Student: The site on this heavy-metal-associated domain-containing protein from Mucilaginibacter combines a strand edge, greasy side chains and charges of both signs. How does a nanobody cover that mixture without stranding polar groups away from water?

Here is the target: MAASKTILFKTSMKCAGCVASVTPGLDALKEVRSWKADVSGAEKTLTVDAEETAIPIVVAVLEKVGFKAERIS

And the starting nanobody, numbered sequentially rather than by an antibody scheme: EVQLAESGGGLVEPGGSLRLSCAASGRTSSIDYMGWGRQAPGKQRELVATIDSDGEAYYVDSVKGRFTISRDNAKNTVYLQMNSLKPEDTAVYYCNALSILSPDTIESSWGQGTQVTVSS

In silico complex, binder last:
């Protein structure tokens, strides 16, 4: 069953340039139906609508370009 | 917040043509780029073409000269005209919308996909 869930990550991304650097990797993942990055607040978040199997892959995408991601939901 | 609905996929012989359509709904006023990606069996989804709100288009090398992306801003609809189709174009084609909601908030949304099969 390819059930999709809304998953929230706390990240170390700080600016629009950080988000641009992870965009190709996130968009390559068919398990991710949508994602939203918000770096406007004190806590930098990435919200994904994705299959549970995508969670470690999303973390790996961010780590490849130098950012941390920690699931908080 | 943005929903995308693709149509126009099908079975076509090599050398043939198909036209894909994608209608966006929901929070469409903030969409900055629309485009198409595709995923062949066993591969990651790859970008095919994108178009910004001014009509500036980008294509990956493998489809340049064969595919044309266009956009109807009034209908929030993007089209992909695919000509001279080859078996390697066989894939599920996904519509994409990229929204810059604010300088610090970016959203990417994908449709459910439409199958394109090029085979004799």

Tutor: Its CDR3 and adjoining Trp110 run along the target from Arg33 to Val39, pairing backbone to backbone. Framework residues Gln39, Gln44 and Arg45 meet the target's Asp27 to Lys30. All structures and outcomes here are computed predictions, with nothing measured. Each variant is compared with the template, the best design so far.

Student: What does phenylalanine in place of the binder's Ile106 do? Isoleucine rests against target Val19 and Trp35, and its backbone bonds to Ala37.

Tutor: The variant comes out far behind in the prediction, with no reliable binding arrangement. A rigid ring may fit poorly between helix and strand.

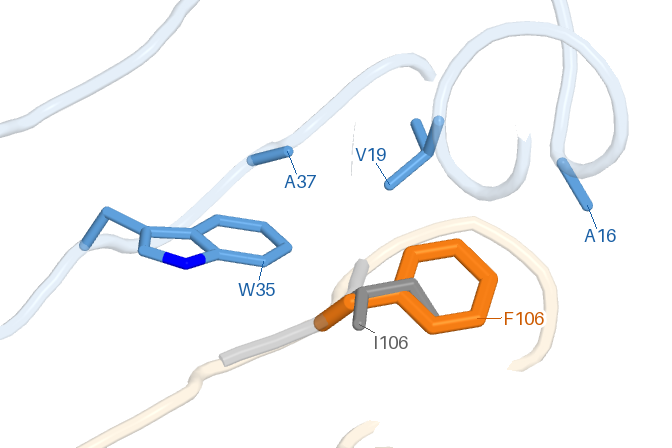
Phenylalanine in place of Ile106 near target Val19 and Trp35, with the old side chain gray, the new one orange and target residues blue. Dashes in these pictures mark polar contacts in a single prediction; the discussion ignores those that don't recur across predictions.

Student: And valine in place of Ser108? Serine hydrogen-bonds to target Asp27 and lies against Trp35, pairing with its backbone.

Tutor: That falls far behind, and its placement is uncertain. Valine probably crowds the carboxylate while offering it no hydrogen bond.

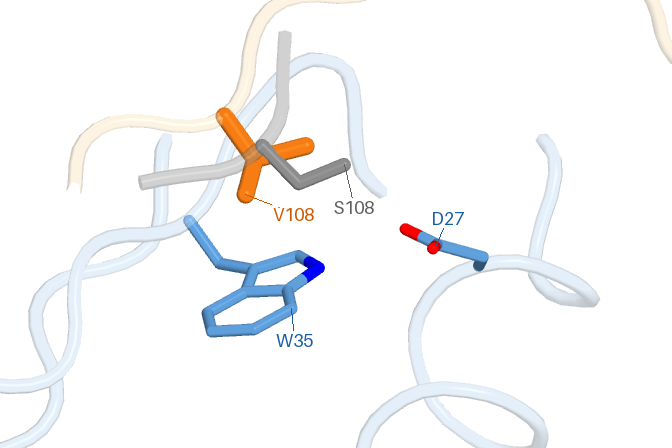
Valine in place of Ser108, overlaid on the template's pose, near target Asp27 and Trp35.

Student: Asp104 touches target Val39 and Ser40, with a backbone bond to Val39. What about tyrosine in place of Asp104?

Tutor: The prediction is about level, so the template stays. Tyrosine keeps the same contacts, suggesting that the backbone matters more here than the side chain.

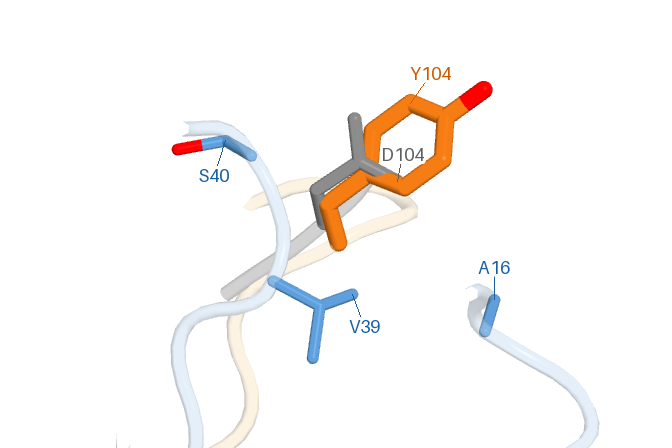
Tyrosine in place of Asp104, near target Val39 and Ser40.

Student: How about tyrosine in place of Ile106, against target Val19 and Trp35?

Tutor: It comes out behind, less severely than phenylalanine, and also lacks a dependable pose. Ring shape is again a plausible problem, though nothing in the contacts explains the milder loss.

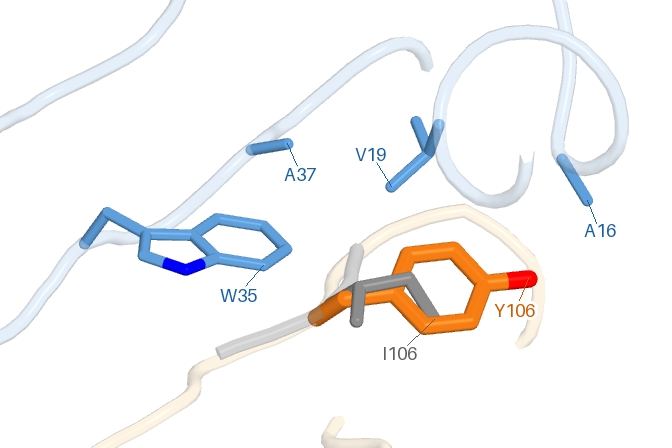
Tyrosine in place of Ile106, near target Val19, Trp35 and Ala37.

Student: Suppose we have proline in place of Ser108, the partner of target Asp27 and Trp35.

Tutor: The prediction puts it far behind and cannot place it with confidence. Proline has neither a hydroxyl nor a backbone NH, so it likely disrupts both the bond to Asp27 and the strand pairing.

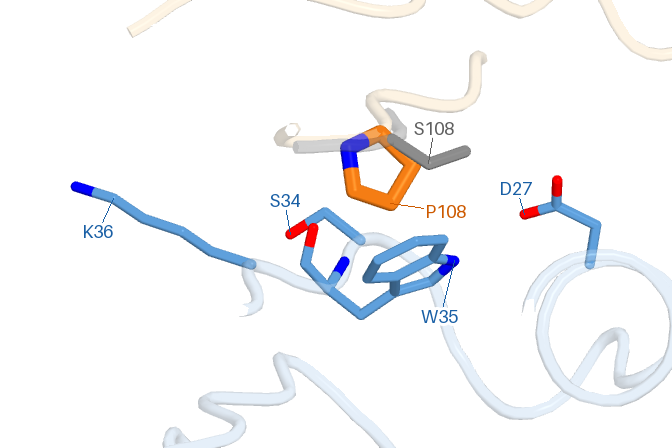
Proline in place of Ser108, overlaid on the template's pose, near target Asp27 and Trp35.

Student: Thr105 contacts target Lys36 and Asp38, hydrogen-bonding to the latter. What happens with valine in place of Thr105?

Tutor: It comes out far ahead in the prediction and becomes the template. Valine touches both residues without that hydrogen bond. It keeps threonine's branched, strand-friendly shape, and a methyl may be cheaper to shield from water than a hydroxyl.

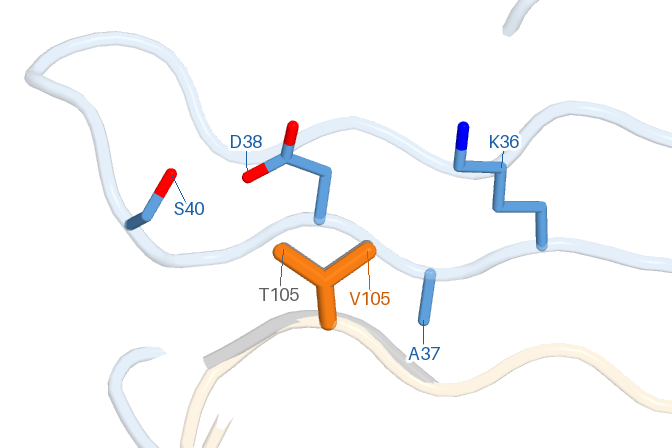
Valine in place of Thr105, near target Lys36 and Asp38.

Student: Now take lysine in place of Val105 with tryptophan in place of Ile106. The old pair covers target Lys36, Asp38, Val19 and Trp35.

Tutor: Together they land far behind. Tryptophan keeps isoleucine's contacts and adds target Ala20, while lysine touches Asp38 but loses Lys36. Either edit could be responsible, and the extra contact does not rescue the pair.

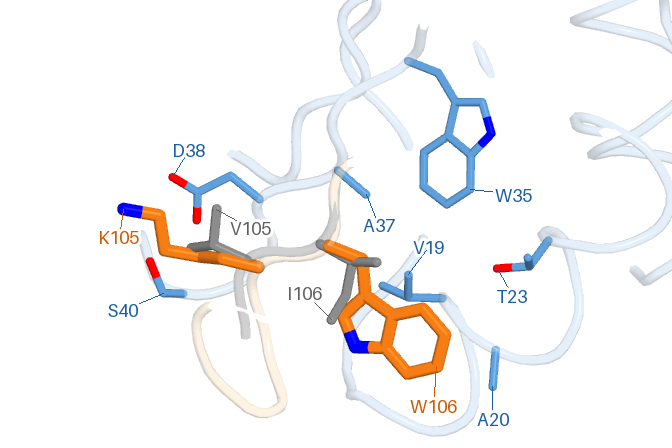
Lysine in place of Val105 and tryptophan in place of Ile106, near target Val19, Ala20, Trp35 and Asp38.

Student: Pro103 only grazes target Ala16. What about leucine in place of Pro103?

Tutor: That variant comes out behind. Leucine grazes Ala16 too, so the contacts give no explanation. Perhaps proline helps shape the loop.

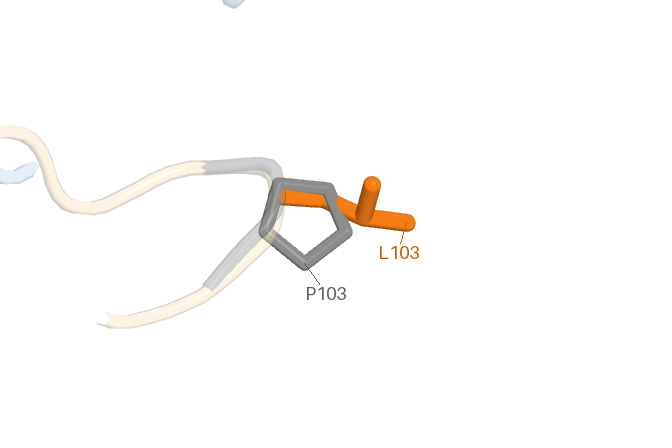
Leucine in place of Pro103, with no target residue close enough to be drawn.

Student: And asparagine in place of Val105, beside target Lys36 and Asp38?

Tutor: It drops far behind, without a trustworthy pose. Asparagine is polar and less inclined to form strands, so it probably gives up both of valine's advantages.

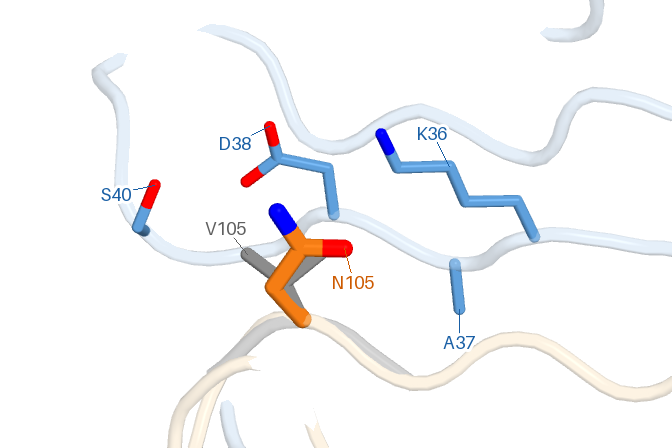
Asparagine in place of Val105, near target Lys36 and Asp38.

Student: What of isoleucine in place of Leu101 plus glutamine in place of Glu107? Leucine brushes target Lys36, and glutamate lies against it.

Tutor: Modest as they look, they leave the variant far behind, its docking unresolved. Lost attraction to Lys36 or an altered loop shape could contribute, but the edits cannot be separated.

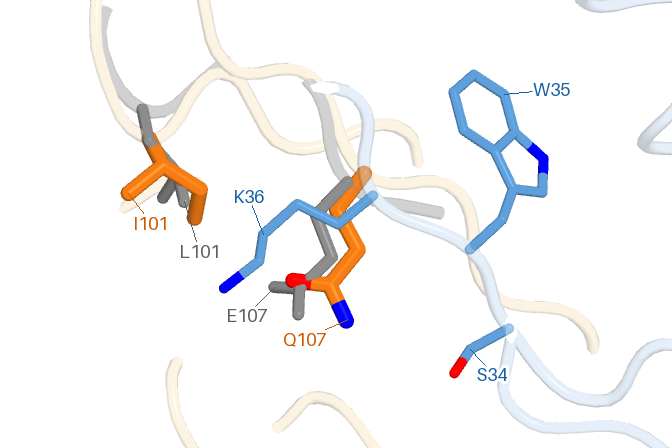
Isoleucine in place of Leu101 and glutamine in place of Glu107, near target Ser34, Trp35 and Lys36.

Student: Consider aspartate in place of the binder's Tyr33 with glycine in place of Asp104. That CDR1 tyrosine has no stable target contact, while Asp104 meets target Val39 and Ser40.

Tutor: This pair comes out ahead, and both edits enter the template. The binder's Asp33 makes no lasting contact either, and Gly104 keeps only the backbone bond to Val39. The contacts don't account for the gain, and neither edit can be credited alone.

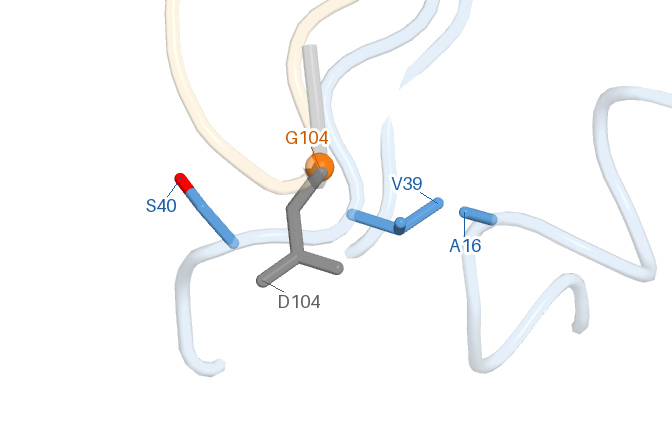
Glycine in place of Asp104, near target Val39 and Ser40.

Student: What about tyrosine in place of Glu107, which lies against target Lys36?

Tutor: The prediction places it behind. Tyrosine touches target Ser34 as well as Lys36, but the binder's Trp110 loses its packing with target Arg33. That loss, or the missing negative charge, may outweigh the new contact.

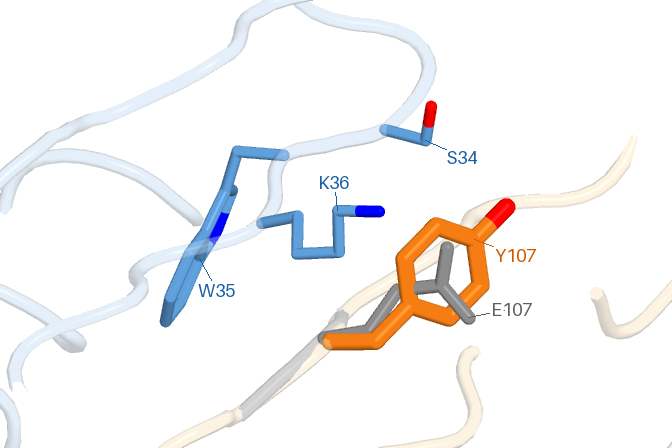
Tyrosine in place of Glu107, near target Ser34 and Lys36.

Student: And lysine in place of Ser108, where serine hydrogen-bonds to target Asp27 and pairs with Trp35?

Tutor: Lysine comes out ahead and is carried forward. It forms a salt bridge with Asp27 and keeps the packing and backbone bond with Trp35. The binder's Trp110 gives up its hydrogen bond to Asp27, while Leu47 gains contact with Asp27 and Ile106 with target Ala16. A flexible chain ending in a positive charge seems well matched to this acid.

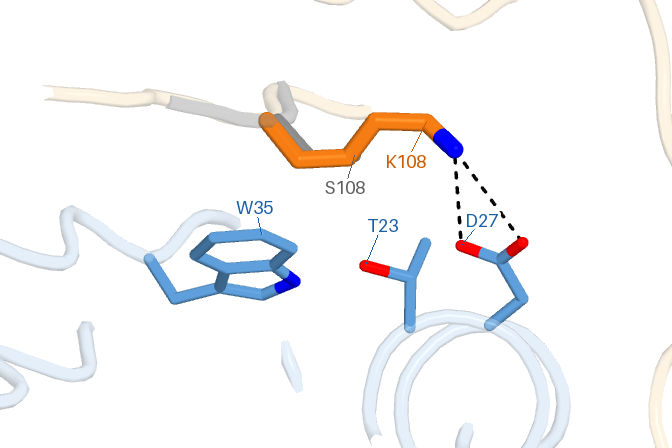
Lysine in place of Ser108, near target Thr23, Asp27 and Trp35.

Student: Gly104 bonds to target Val39 through its backbone, and Ser109 skims target Arg33 and Ser34. How do serine in place of Gly104 and threonine in place of Ser109 fare?

Tutor: They make little difference, and the template stays. Ser104 adds packing with Val39 and Ser40, Thr109 settles against Ser34, and contact with target Lys36 shifts from Leu101 to Val105. These added contacts apparently bring no net benefit.

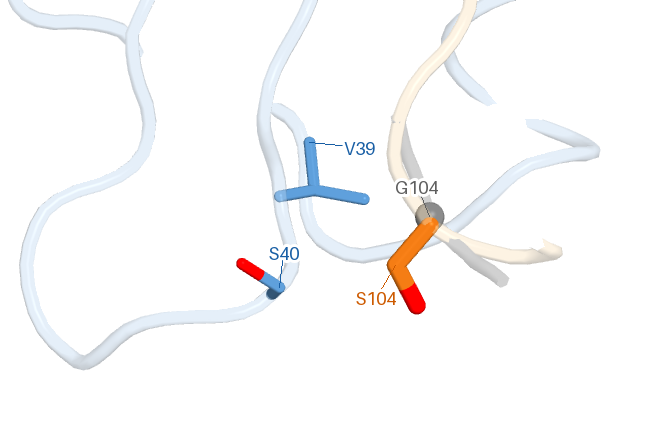
Serine in place of Gly104, near target Val39 and Ser40.

Student: From those same residues and contacts, what about glutamate in place of Gly104 and histidine in place of Ser109?

Tutor: Again the prediction is roughly even, and neither is kept. Glutamate touches target Val39 and Ser40, while histidine remains peripheral. Leu101 loses target Lys36, and Ile106 loses Ala16. Both edited positions look tolerant, although opposing effects could cancel.

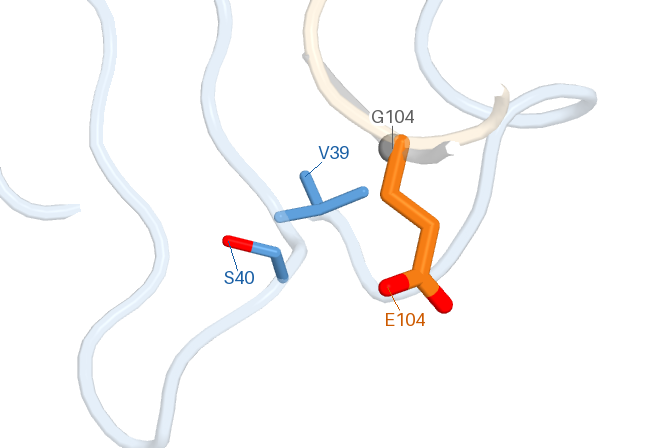
Glutamate in place of Gly104, near target Val39 and Ser40.

Student: In this template, Glu107 only brushes target Trp35 and Lys36. What does tyrosine in place of Glu107 do now?

Tutor: It comes out about level and is not adopted. Tyrosine rests on target Ser34 and Lys36, and Val105 gains Lys36, but Leu101, Ile106 and Trp110 lose packing with Lys36, Ala16 and Arg33 respectively. Glutamate may matter less now that its contact is lighter, so an edit's cost can depend on the template.

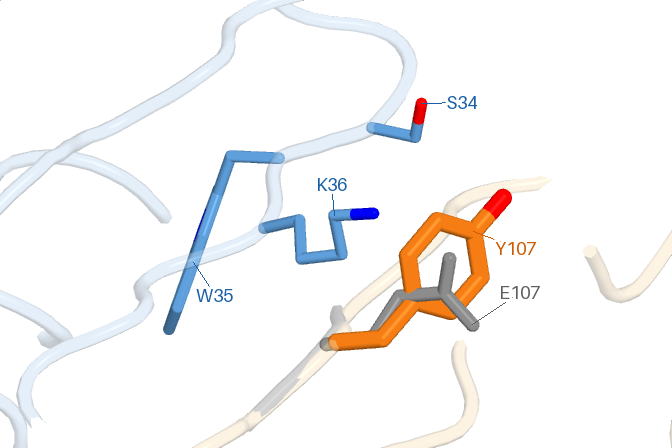
Tyrosine in place of Glu107, near target Ser34, Trp35 and Lys36.

Student: Val105 now sits lightly by target Lys36, Ala37, Asp38 and Ser40. What about phenylalanine in place of Val105?

Tutor: It finishes behind. The ring lies against Lys36 and Asp38, but Leu47 loses target Asp27 and Ile106 loses Ala16. Its bulk may shift the binder, suggesting that being nonpolar is not enough here.

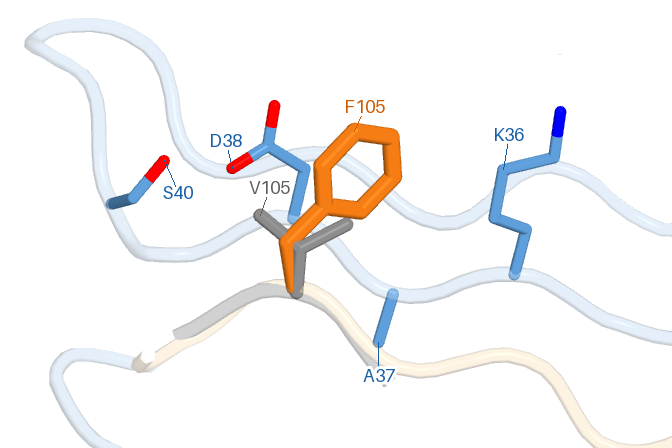
Phenylalanine in place of Val105, near target Lys36 and Asp38.

Student: And aspartate in place of Val105, with those same light contacts?

Tutor: That comes out far behind in the prediction. Aspartate forms a salt bridge with target Lys36 but also presses against the like-charged Asp38, and the Leu47 and Ile106 contacts lost with phenylalanine disappear here too. Repulsion and a poor strand preference probably outweigh the bridge.

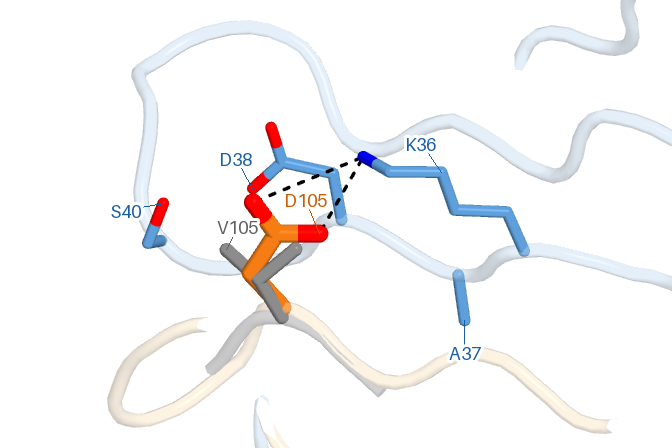
Aspartate in place of Val105, near target Lys36 and Asp38.

Student: What about tyrosine in place of Gly104 with tryptophan in place of Lys108? Glycine bonds to target Val39, while lysine bridges to Asp27 and pairs with Trp35.

Tutor: The variant falls far behind, and no convincing pose emerges. Tyrosine at 104 is neutral in the starting design, so suspicion falls on tryptophan, which adds bulk and cannot form the salt bridge. This pair does not isolate it, though.

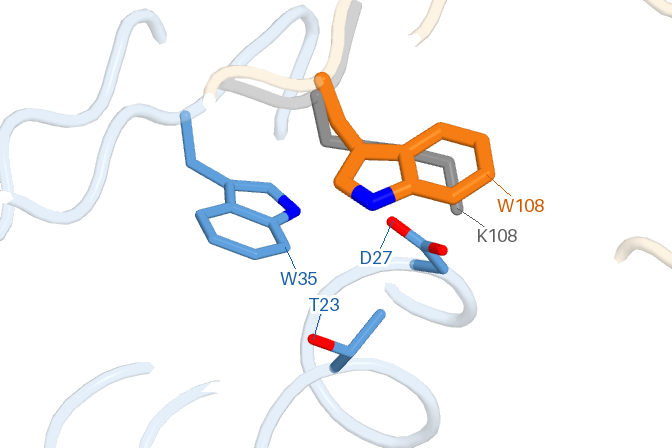
Tryptophan in place of Lys108, near target Thr23, Asp27 and Trp35.

Student: Which design is best overall?

Tutor: The template carrying Asp33, Gly104, Val105 and Lys108. It comes out far ahead of the start in the prediction, with a confidently modelled interface.

Its sequence is: EVQLAESGGGLVEPGGSLRLSCAASGRTSSIDDMGWGRQAPGKQRELVATIDSDGEAYYVDSVKGRFTISRDNAKNTVYLQMNSLKPEDTAVYYCNALSILSPGVIEKSWGQGTQVTVSS

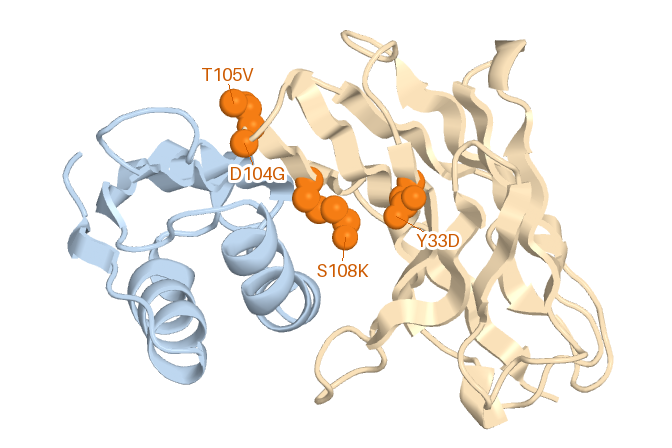
The whole final complex, with the target pale blue, the binder pale orange and side chains that differ from the start as orange spheres.

Student: So what does this target want from a binder?

Tutor: The predictions favor a strand whose backbone at 104, 106, 108 and 110 pairs with target Val39, Ala37, Trp35 and Arg33, supported by the framework around Arg45 at target Asp27 to Lys30. They favor small, branched, nonpolar valine at 105, isoleucine at 106 against target Val19 and Trp35, and lysine at 108 to meet target Asp27. Proline at 103 and glutamate at 107 are worth keeping, while 104 and probably 109 allow variety. They disfavor aromatic rings at 106, bulky or polar side chains at 105, and residues at 108 that break the backbone pairing or leave Asp27 without a partner.